# Side-chain edits in a minibinder against an Xre/MbcA/ParS-like antitoxin

The target was an antitoxin Xre/MbcA/ParS-like toxin-binding domain-containing protein from Sphingomonadaceae.

Target sequence: MRQALAIAPGDVAPESPADFEAIRAAREKTARFRDDMAQRASRMFDRTDVTEMLGVTAVAIKKQRQRRQMLGVPYGAEIPYPAAQLVNGEALPNLKRLLEAFGDTHPWEQLMLLTTPVEGFSAHEETPLAILGRRPDQETLRQLVALVASWAV

Starting minibinder: MRLFRFYFSILAVLIDSFDDERFKRKFERFAEEVKKIGGKSEEEIREEMAAFFLEIMQMMKAYFELAR

Computed backbone of the complex, before any changes:
Amino acid sequence: MRQALAIAPGDVAPESPADFEAIRAAREKTARFRDDMAQRASRMFDRTDVTEMLGVTAVAIKKQRQRRQMLGVPYGAEIPYPAAQLVNGEALPNLKRLLEAFGDTHPWEQLMLLTTPVEGFSAHEETPLAILGRRPDQETLRQLVALVASWAV
Amino acid sequence: MRLFRFYFSILAVLIDSFDDERFKRKFERFAEEVKKIGGKSEEEIREEMAAFFLEIMQMMKAYFELAR
């Protein structure tokens, strides 16, 4: 029988010192993961940053995220946007194809995959975002999309 | 081959970031399954590994829910 690690915030209060510590430890580990991924993304932009950079409204940014044209990751009440997906104030070409291929994969997992170096696309390892940035040919792009889709199983 | 190296890199990230023995056990099990794959296509390997990665996704989702 599995412990209820996925406790809804409104359903349970910790009942013992061990419960408090387990929740705190899990949150600490998740924060560590998020910090590591944010560093891989160069930096995180808030909503104001991306509206200014792209010259669009906050509503337009939300629509782009919902349409999988940009990746935003949940962080408390905020939705920061990884800088590594942007070049010259625009989302990388073909980013939408990768974001769509992720399916129901959690946004932080998507960021992990987009920023983890992969071999076989050049002489040395590159992240998927770096590959997109060099405008790969259609066959390379198809292979990259297939790689990302394999996680979404 | 590229698929496996990428998956090993991902599991290494999870082990390092979460420091959770369950990810380490999954890494070791994945390494054993990779030894059995001689001659299989990338598609066949992907299909056989689906259960491995479903469990990984469930573990990560549990962490994210707890940290909401």

All structures and outcomes below were predicted by computation, and none was tested experimentally.

## 1. M60->F

Binder M60, in helix 3, rested against target F33, E109 and M112. Editing it to phenylalanine was predicted to impair binding. The ring reached target H106 and W108 but left M112, suggesting that it fitted this site less well than flexible methionine.

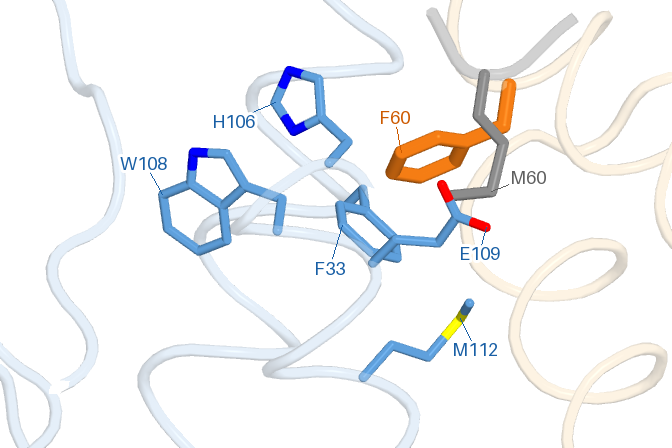
M60->F, with the old side chain in gray, the new one in orange and target F33, H106, W108, E109 and M112 in blue. Dashes in these pictures mark polar contacts in a single prediction; some don't hold up in repeat predictions, and the text doesn't count them.

## 2. S17->E

Binder S17, in helix 1, touched target F33 and hydrogen-bonded to target D36. The glutamate mutant was a far poorer predicted binder. It could not be placed reliably on the target, possibly because its negative charge was repelled by D36.

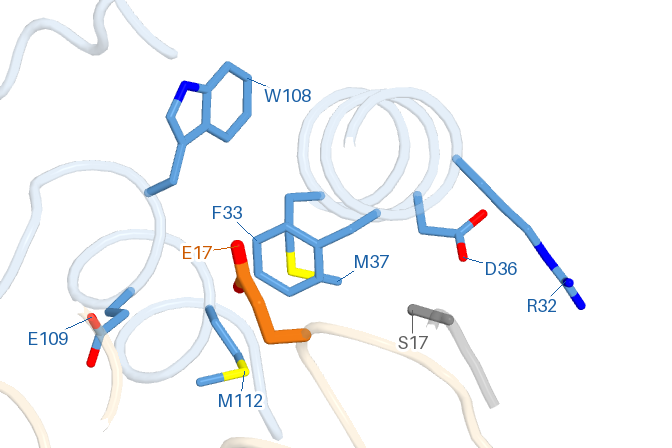
S17->E laid onto the baseline pose, near target R32, F33 and D36.

## 3. Y7->F, S9->R and F53->K

Binder Y7 hydrogen-bonded to target S150 and, like binder F53, lay against target W151. Binder S9 only grazed target T116 and P117. Together, the edits were predicted to improve binding, and this mutant became the baseline.

F7 kept the W151 contact, while R9 bonded to the P117 backbone and formed a salt bridge with target E125. K53 paired with target E109 and bonded to the W151 backbone. Matching the target's acidic residues probably helped, although no edit could be credited individually.

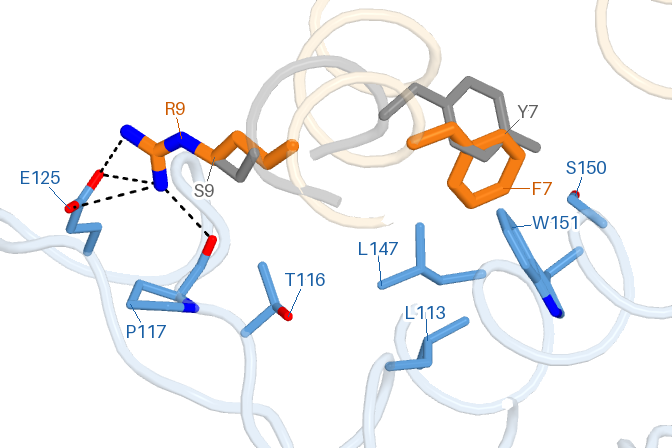
Y7->F and S9->R with target T116, P117, E125, S150 and W151.

## 4. M57->R

Binder M57, in helix 3, leaned on target E109. Arginine here was expected to enhance affinity and was carried forward. It took over the E109 salt bridge from binder K53 and hydrogen-bonded to target T105 and the backbone of W151 and A152. A long cation with several hydrogen-bond donors probably suited this oxygen-rich site better than methionine.

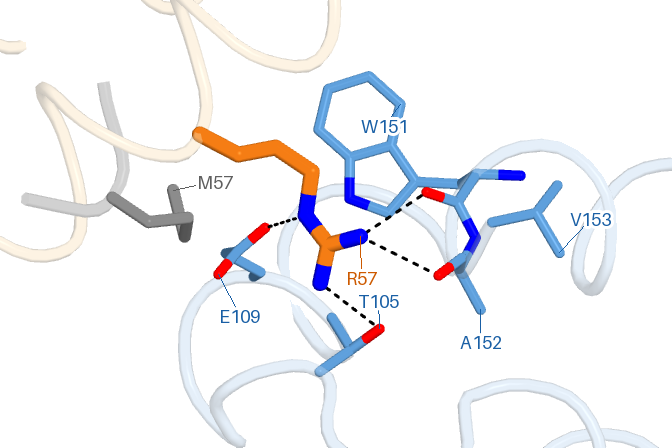
M57->R with target T105, E109, W151 and A152.

## 5. S17->N

In the new baseline, binder S17 touched only target F33. Asparagine was predicted to be tolerated, with no clear gain, and was not kept. It retained F33 and hydrogen-bonded to target D36, suggesting that a compact, neutral polar group could stand in for serine.

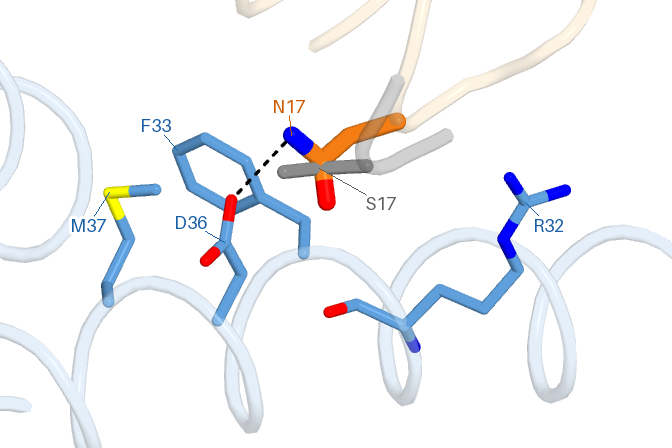
S17->N with target F33 and D36.

## 6. L66->F

Binder L66, late in helix 3, sat against target I23 and A26. The edit was expected to reduce affinity. Phenylalanine kept both partners, reached target P9 and G10, and made a backbone hydrogen bond to target R27, so the contacts did not explain the loss.

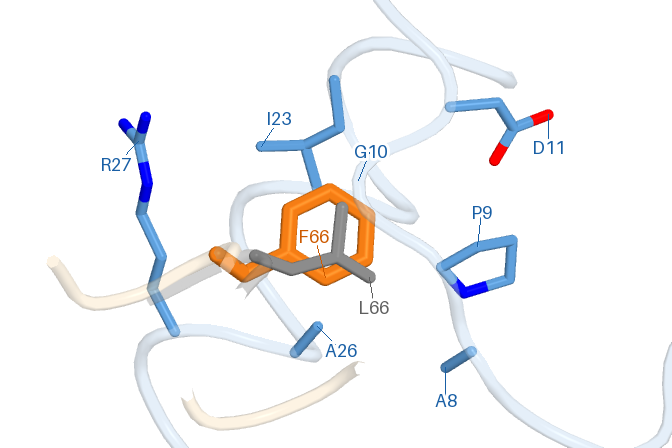
L66->F with target P9, G10, I23, A26 and R27.

## 7. F64->Y

Binder F64 nestled among target T30, F33, H106 and W108. Adding a hydroxyl to its ring was predicted to be highly damaging. Tyrosine lost the W108 contact, perhaps because this largely aromatic pocket could not accommodate the polar tip.

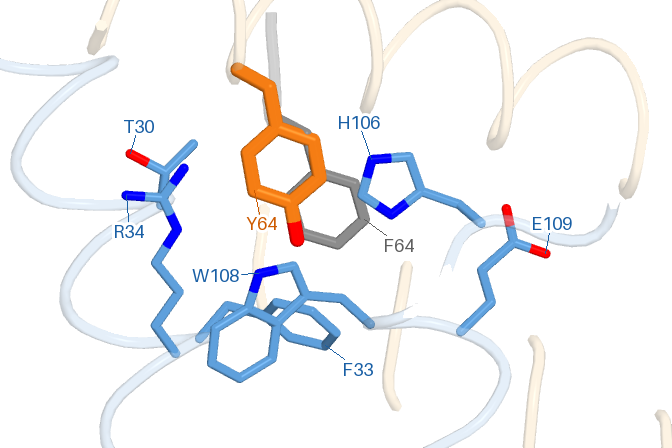
F64->Y with target T30, F33, H106 and W108.

## 8. F18->I, R57->N and F64->V

Binder F18 covered target K29, T30 and F33, while R57 linked target E109 to the W151 backbone and F64 filled the aromatic pocket. The combined edits were predicted to impair binding severely. I18 only brushed K29, N57 kept just a hydrogen bond to E109, and V64 touched only target W108. The smaller side chains apparently lacked reach, though their effects could not be separated.

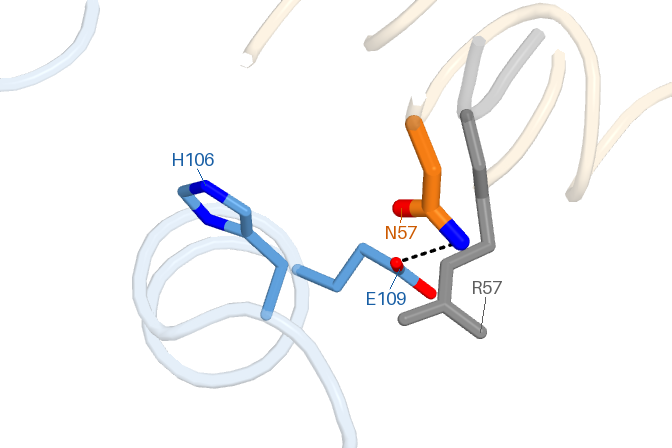
R57->N with target H106 and E109, the old binder laid onto the new pose.

## 9. A67->N

Binder A67 lay against target A26, R27 and T30. Asparagine gave a poorer predicted binder. It gained a hydrogen bond to T30, but both it and binder L66 lost A26, suggesting that this close approach of helices favored a small side chain.

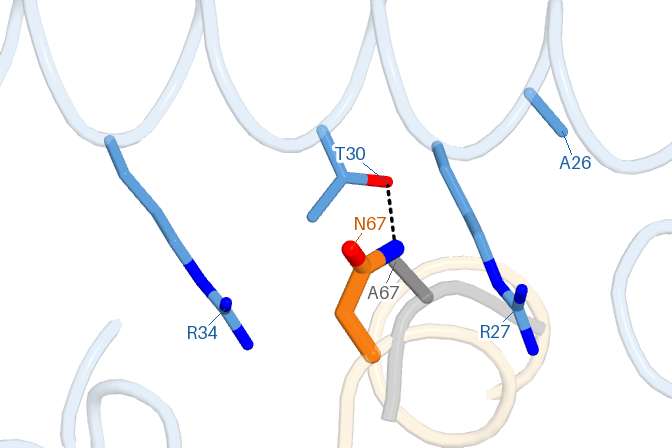
A67->N with target A26, R27 and T30.

## 10. D19->N

Binder loop residue D19 bonded to target K29 through its backbone. Predicted binding was essentially unchanged with asparagine, and the baseline stood. N19 kept that bond and touched target R32, so the negative charge appeared dispensable.

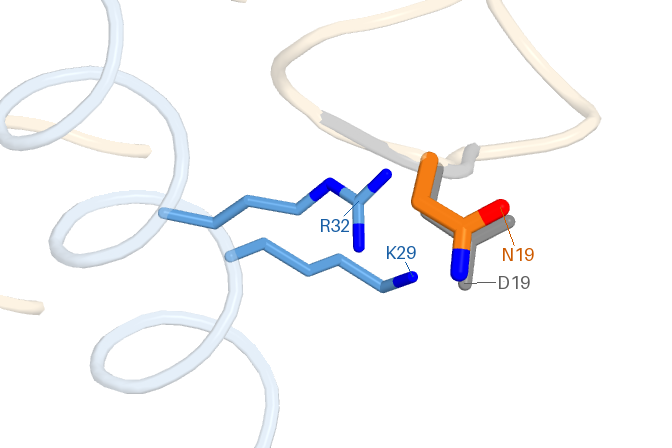
D19->N with target K29 and R32.

## 11. L14->M, K53->R and M60->A

Binder L14 touched target F33 and M112, K53 bonded to the target backbone at S150 and W151, and M60 met target E109. This mutant was expected to have reduced affinity. M14 traded F33 for W151, R53 moved a bond from S150 to target V153, and A60 made no lasting contact. Lost nonpolar contact may have contributed, but no edit was isolated.

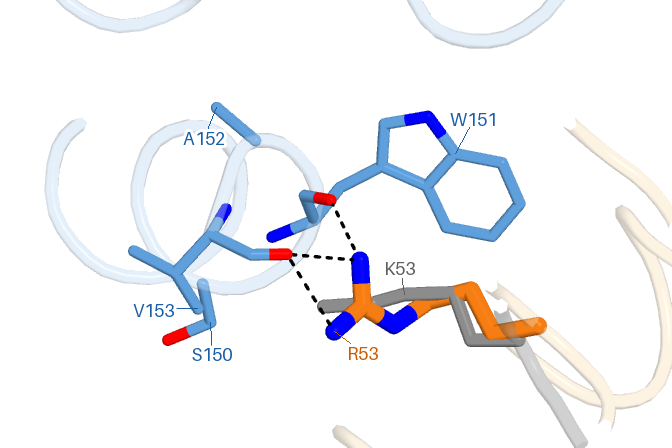
K53->R with target S150, W151 and V153.

## 12. R5->Q, F18->L and F64->Y

Binder R5 skimmed target E119, while binder F18 and F64 both met target T30 and F33. The result was a far poorer predicted binder. The pose shifted, leaving Q5 without a stable partner, L18 on F33 alone and Y64 against target P74. F64->Y had been damaging by itself and could account for much of the loss.

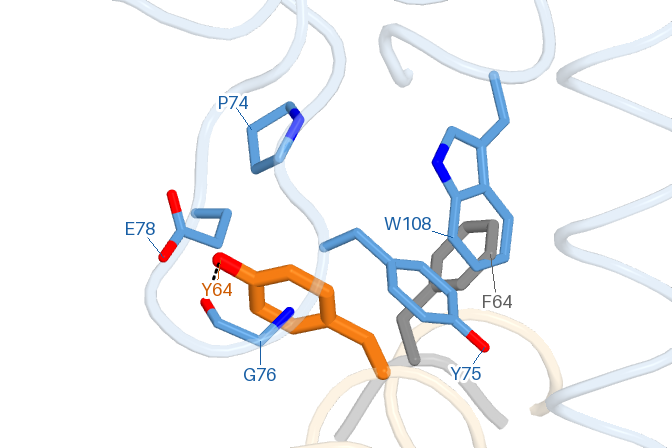
F64->Y with target P74 and W108, the old binder laid onto the new pose.

## 13. I10->A

Binder I10, midway along helix 1, contacted target M112, L113, T116 and W151. Trimming it to alanine was predicted to be advantageous, and the edit joined the baseline. A10 touched only W151, but binder R9 gained a salt bridge with target E119 and binder V13 reached target M37. Less bulk may have let the helix settle more comfortably.

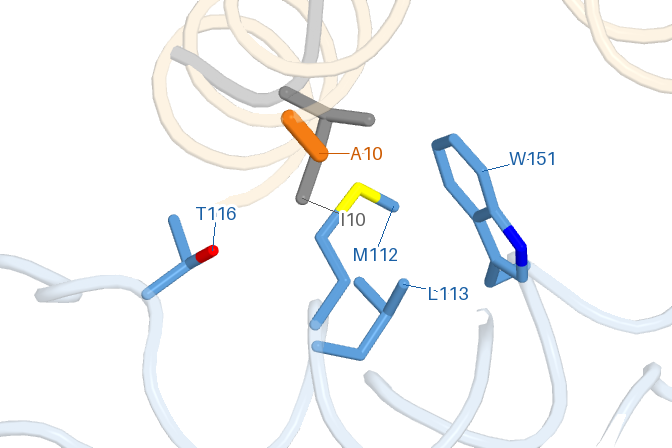
I10->A with target M112, L113, T116 and W151.

## 14. L66->F

Binder L66 now touched target A22, I23 and A26. Phenylalanine was again predicted to impair binding. It kept the same partners, but binder S17 and F18 lost hydrogen bonds to target D36 and K29, hinting that the larger ring disturbed the fit elsewhere.

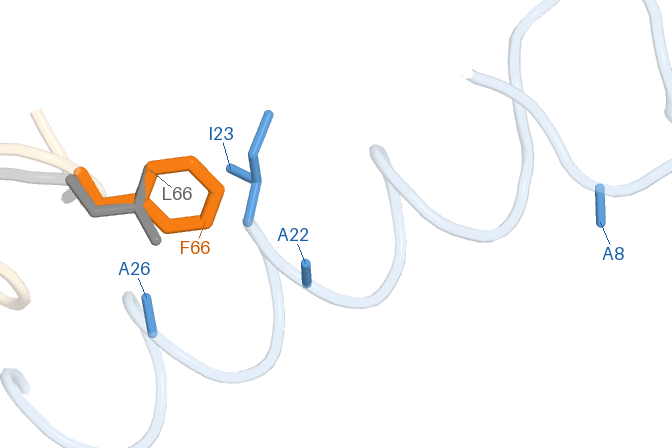
L66->F with target A22, I23 and A26.

## 15. F8->M, S17->I and L66->F

Binder F8 had no lasting target contact, S17 met target F33 and D36, and L66 met target A22, I23 and A26. These edits were expected to reduce affinity sharply. M8 stayed unengaged, F66 lost A22, and I17 touched more of the target but no longer hydrogen-bonded to D36. Placing a nonpolar group against that charge may have added to the cost of L66->F.

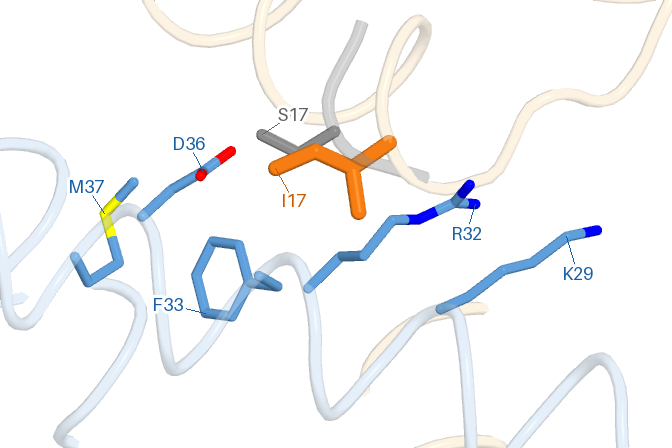
S17->I with target K29, R32, F33 and D36.

## 16. F64->N

Binder F64 still occupied the pocket formed by target T30, F33, H106 and W108. Predicted binding fell steeply with asparagine, which made only glancing contact with T30. Taken with the tyrosine mutant, this suggested a need for a side chain both large and nonpolar.

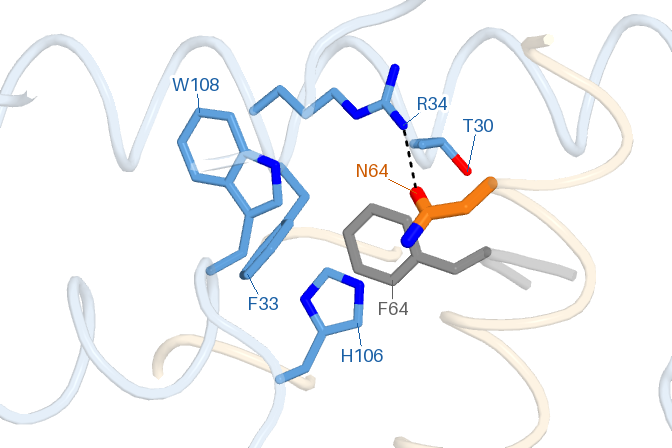
F64->N with target T30, F33, H106 and W108.

## 17. F7->T, R9->E and L66->F

Binder F7 lay on target S150 and W151, R9 paired with target E119 and E125, and L66 touched target A22, I23 and A26. The mutant was a poorer predicted binder. T7 kept only W151, E9 formed neither salt bridge, and F66 moved toward target P9 and G10. Charge reversal was a plausible cause, although L66->F had already been unfavorable alone.

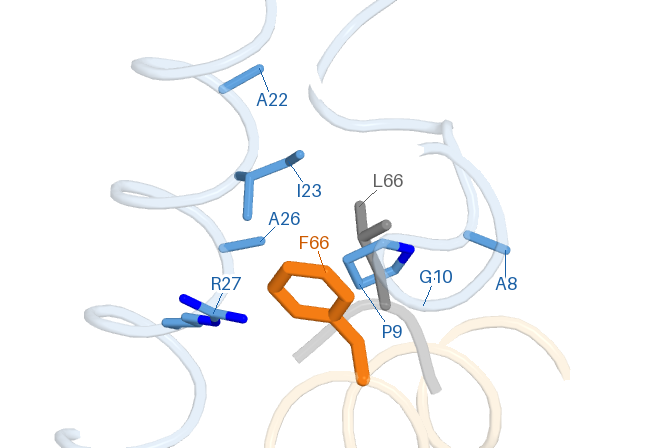
L66->F with target P9, G10, I23 and R27.

## 18. L11->R

Binder L11 rested on target W151. Arginine was predicted to be severely damaging, and no reliable binding arrangement emerged. A long, charged side chain may have disrupted the nonpolar cluster around the tryptophan.

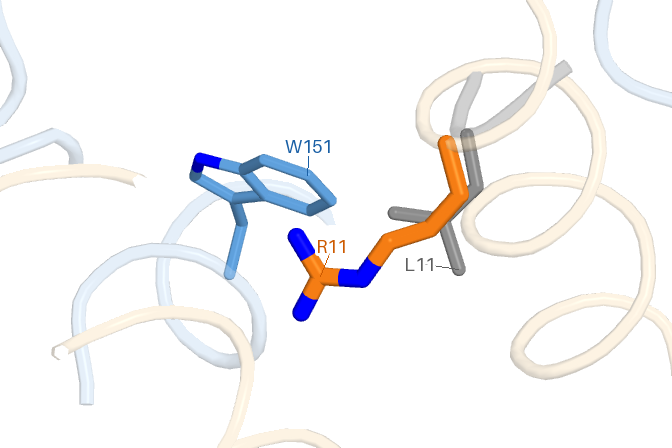
L11->R with target W151.

## Final design and what the predictions favored

The best design carried Y7->F, S9->R, I10->A, F53->K and M57->R. It was a far better predicted binder than the starting design, with a confidently modelled interface.

Final sequence: MRLFRFFFRALAVLIDSFDDERFKRKFERFAEEVKKIGGKSEEEIREEMAAFKLEIRQMMKAYFELAR

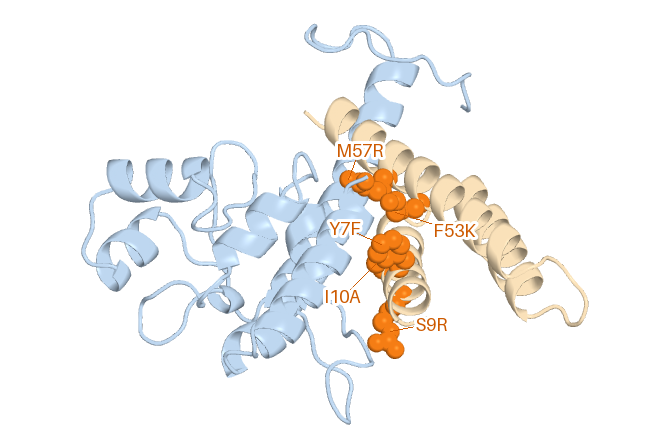
The final complex, with the target in pale blue, the binder in pale orange and the side chains that differ from the start as orange spheres.

The predictions favored nonpolar contact around target F33 and W151. Binder F64 was the clearest anchor, joined at F33 by L14 and F18, while binder F7, L11 and L14 surrounded W151. Beside these patches, positive side chains suited the target's acidic groups and backbone oxygens. The evidence was firmest for binder R57 at target E109, with R9 and K53 supported only in combination. Alanine was preferred at binder positions 10 and 67, and a compact, neutral polar residue at 17.

The predictions argued against replacing binder F64, introducing phenylalanine at 60 or 66, and placing glutamate at 17 or arginine at 11. Additional contacts alone did not reliably signal better predicted binding.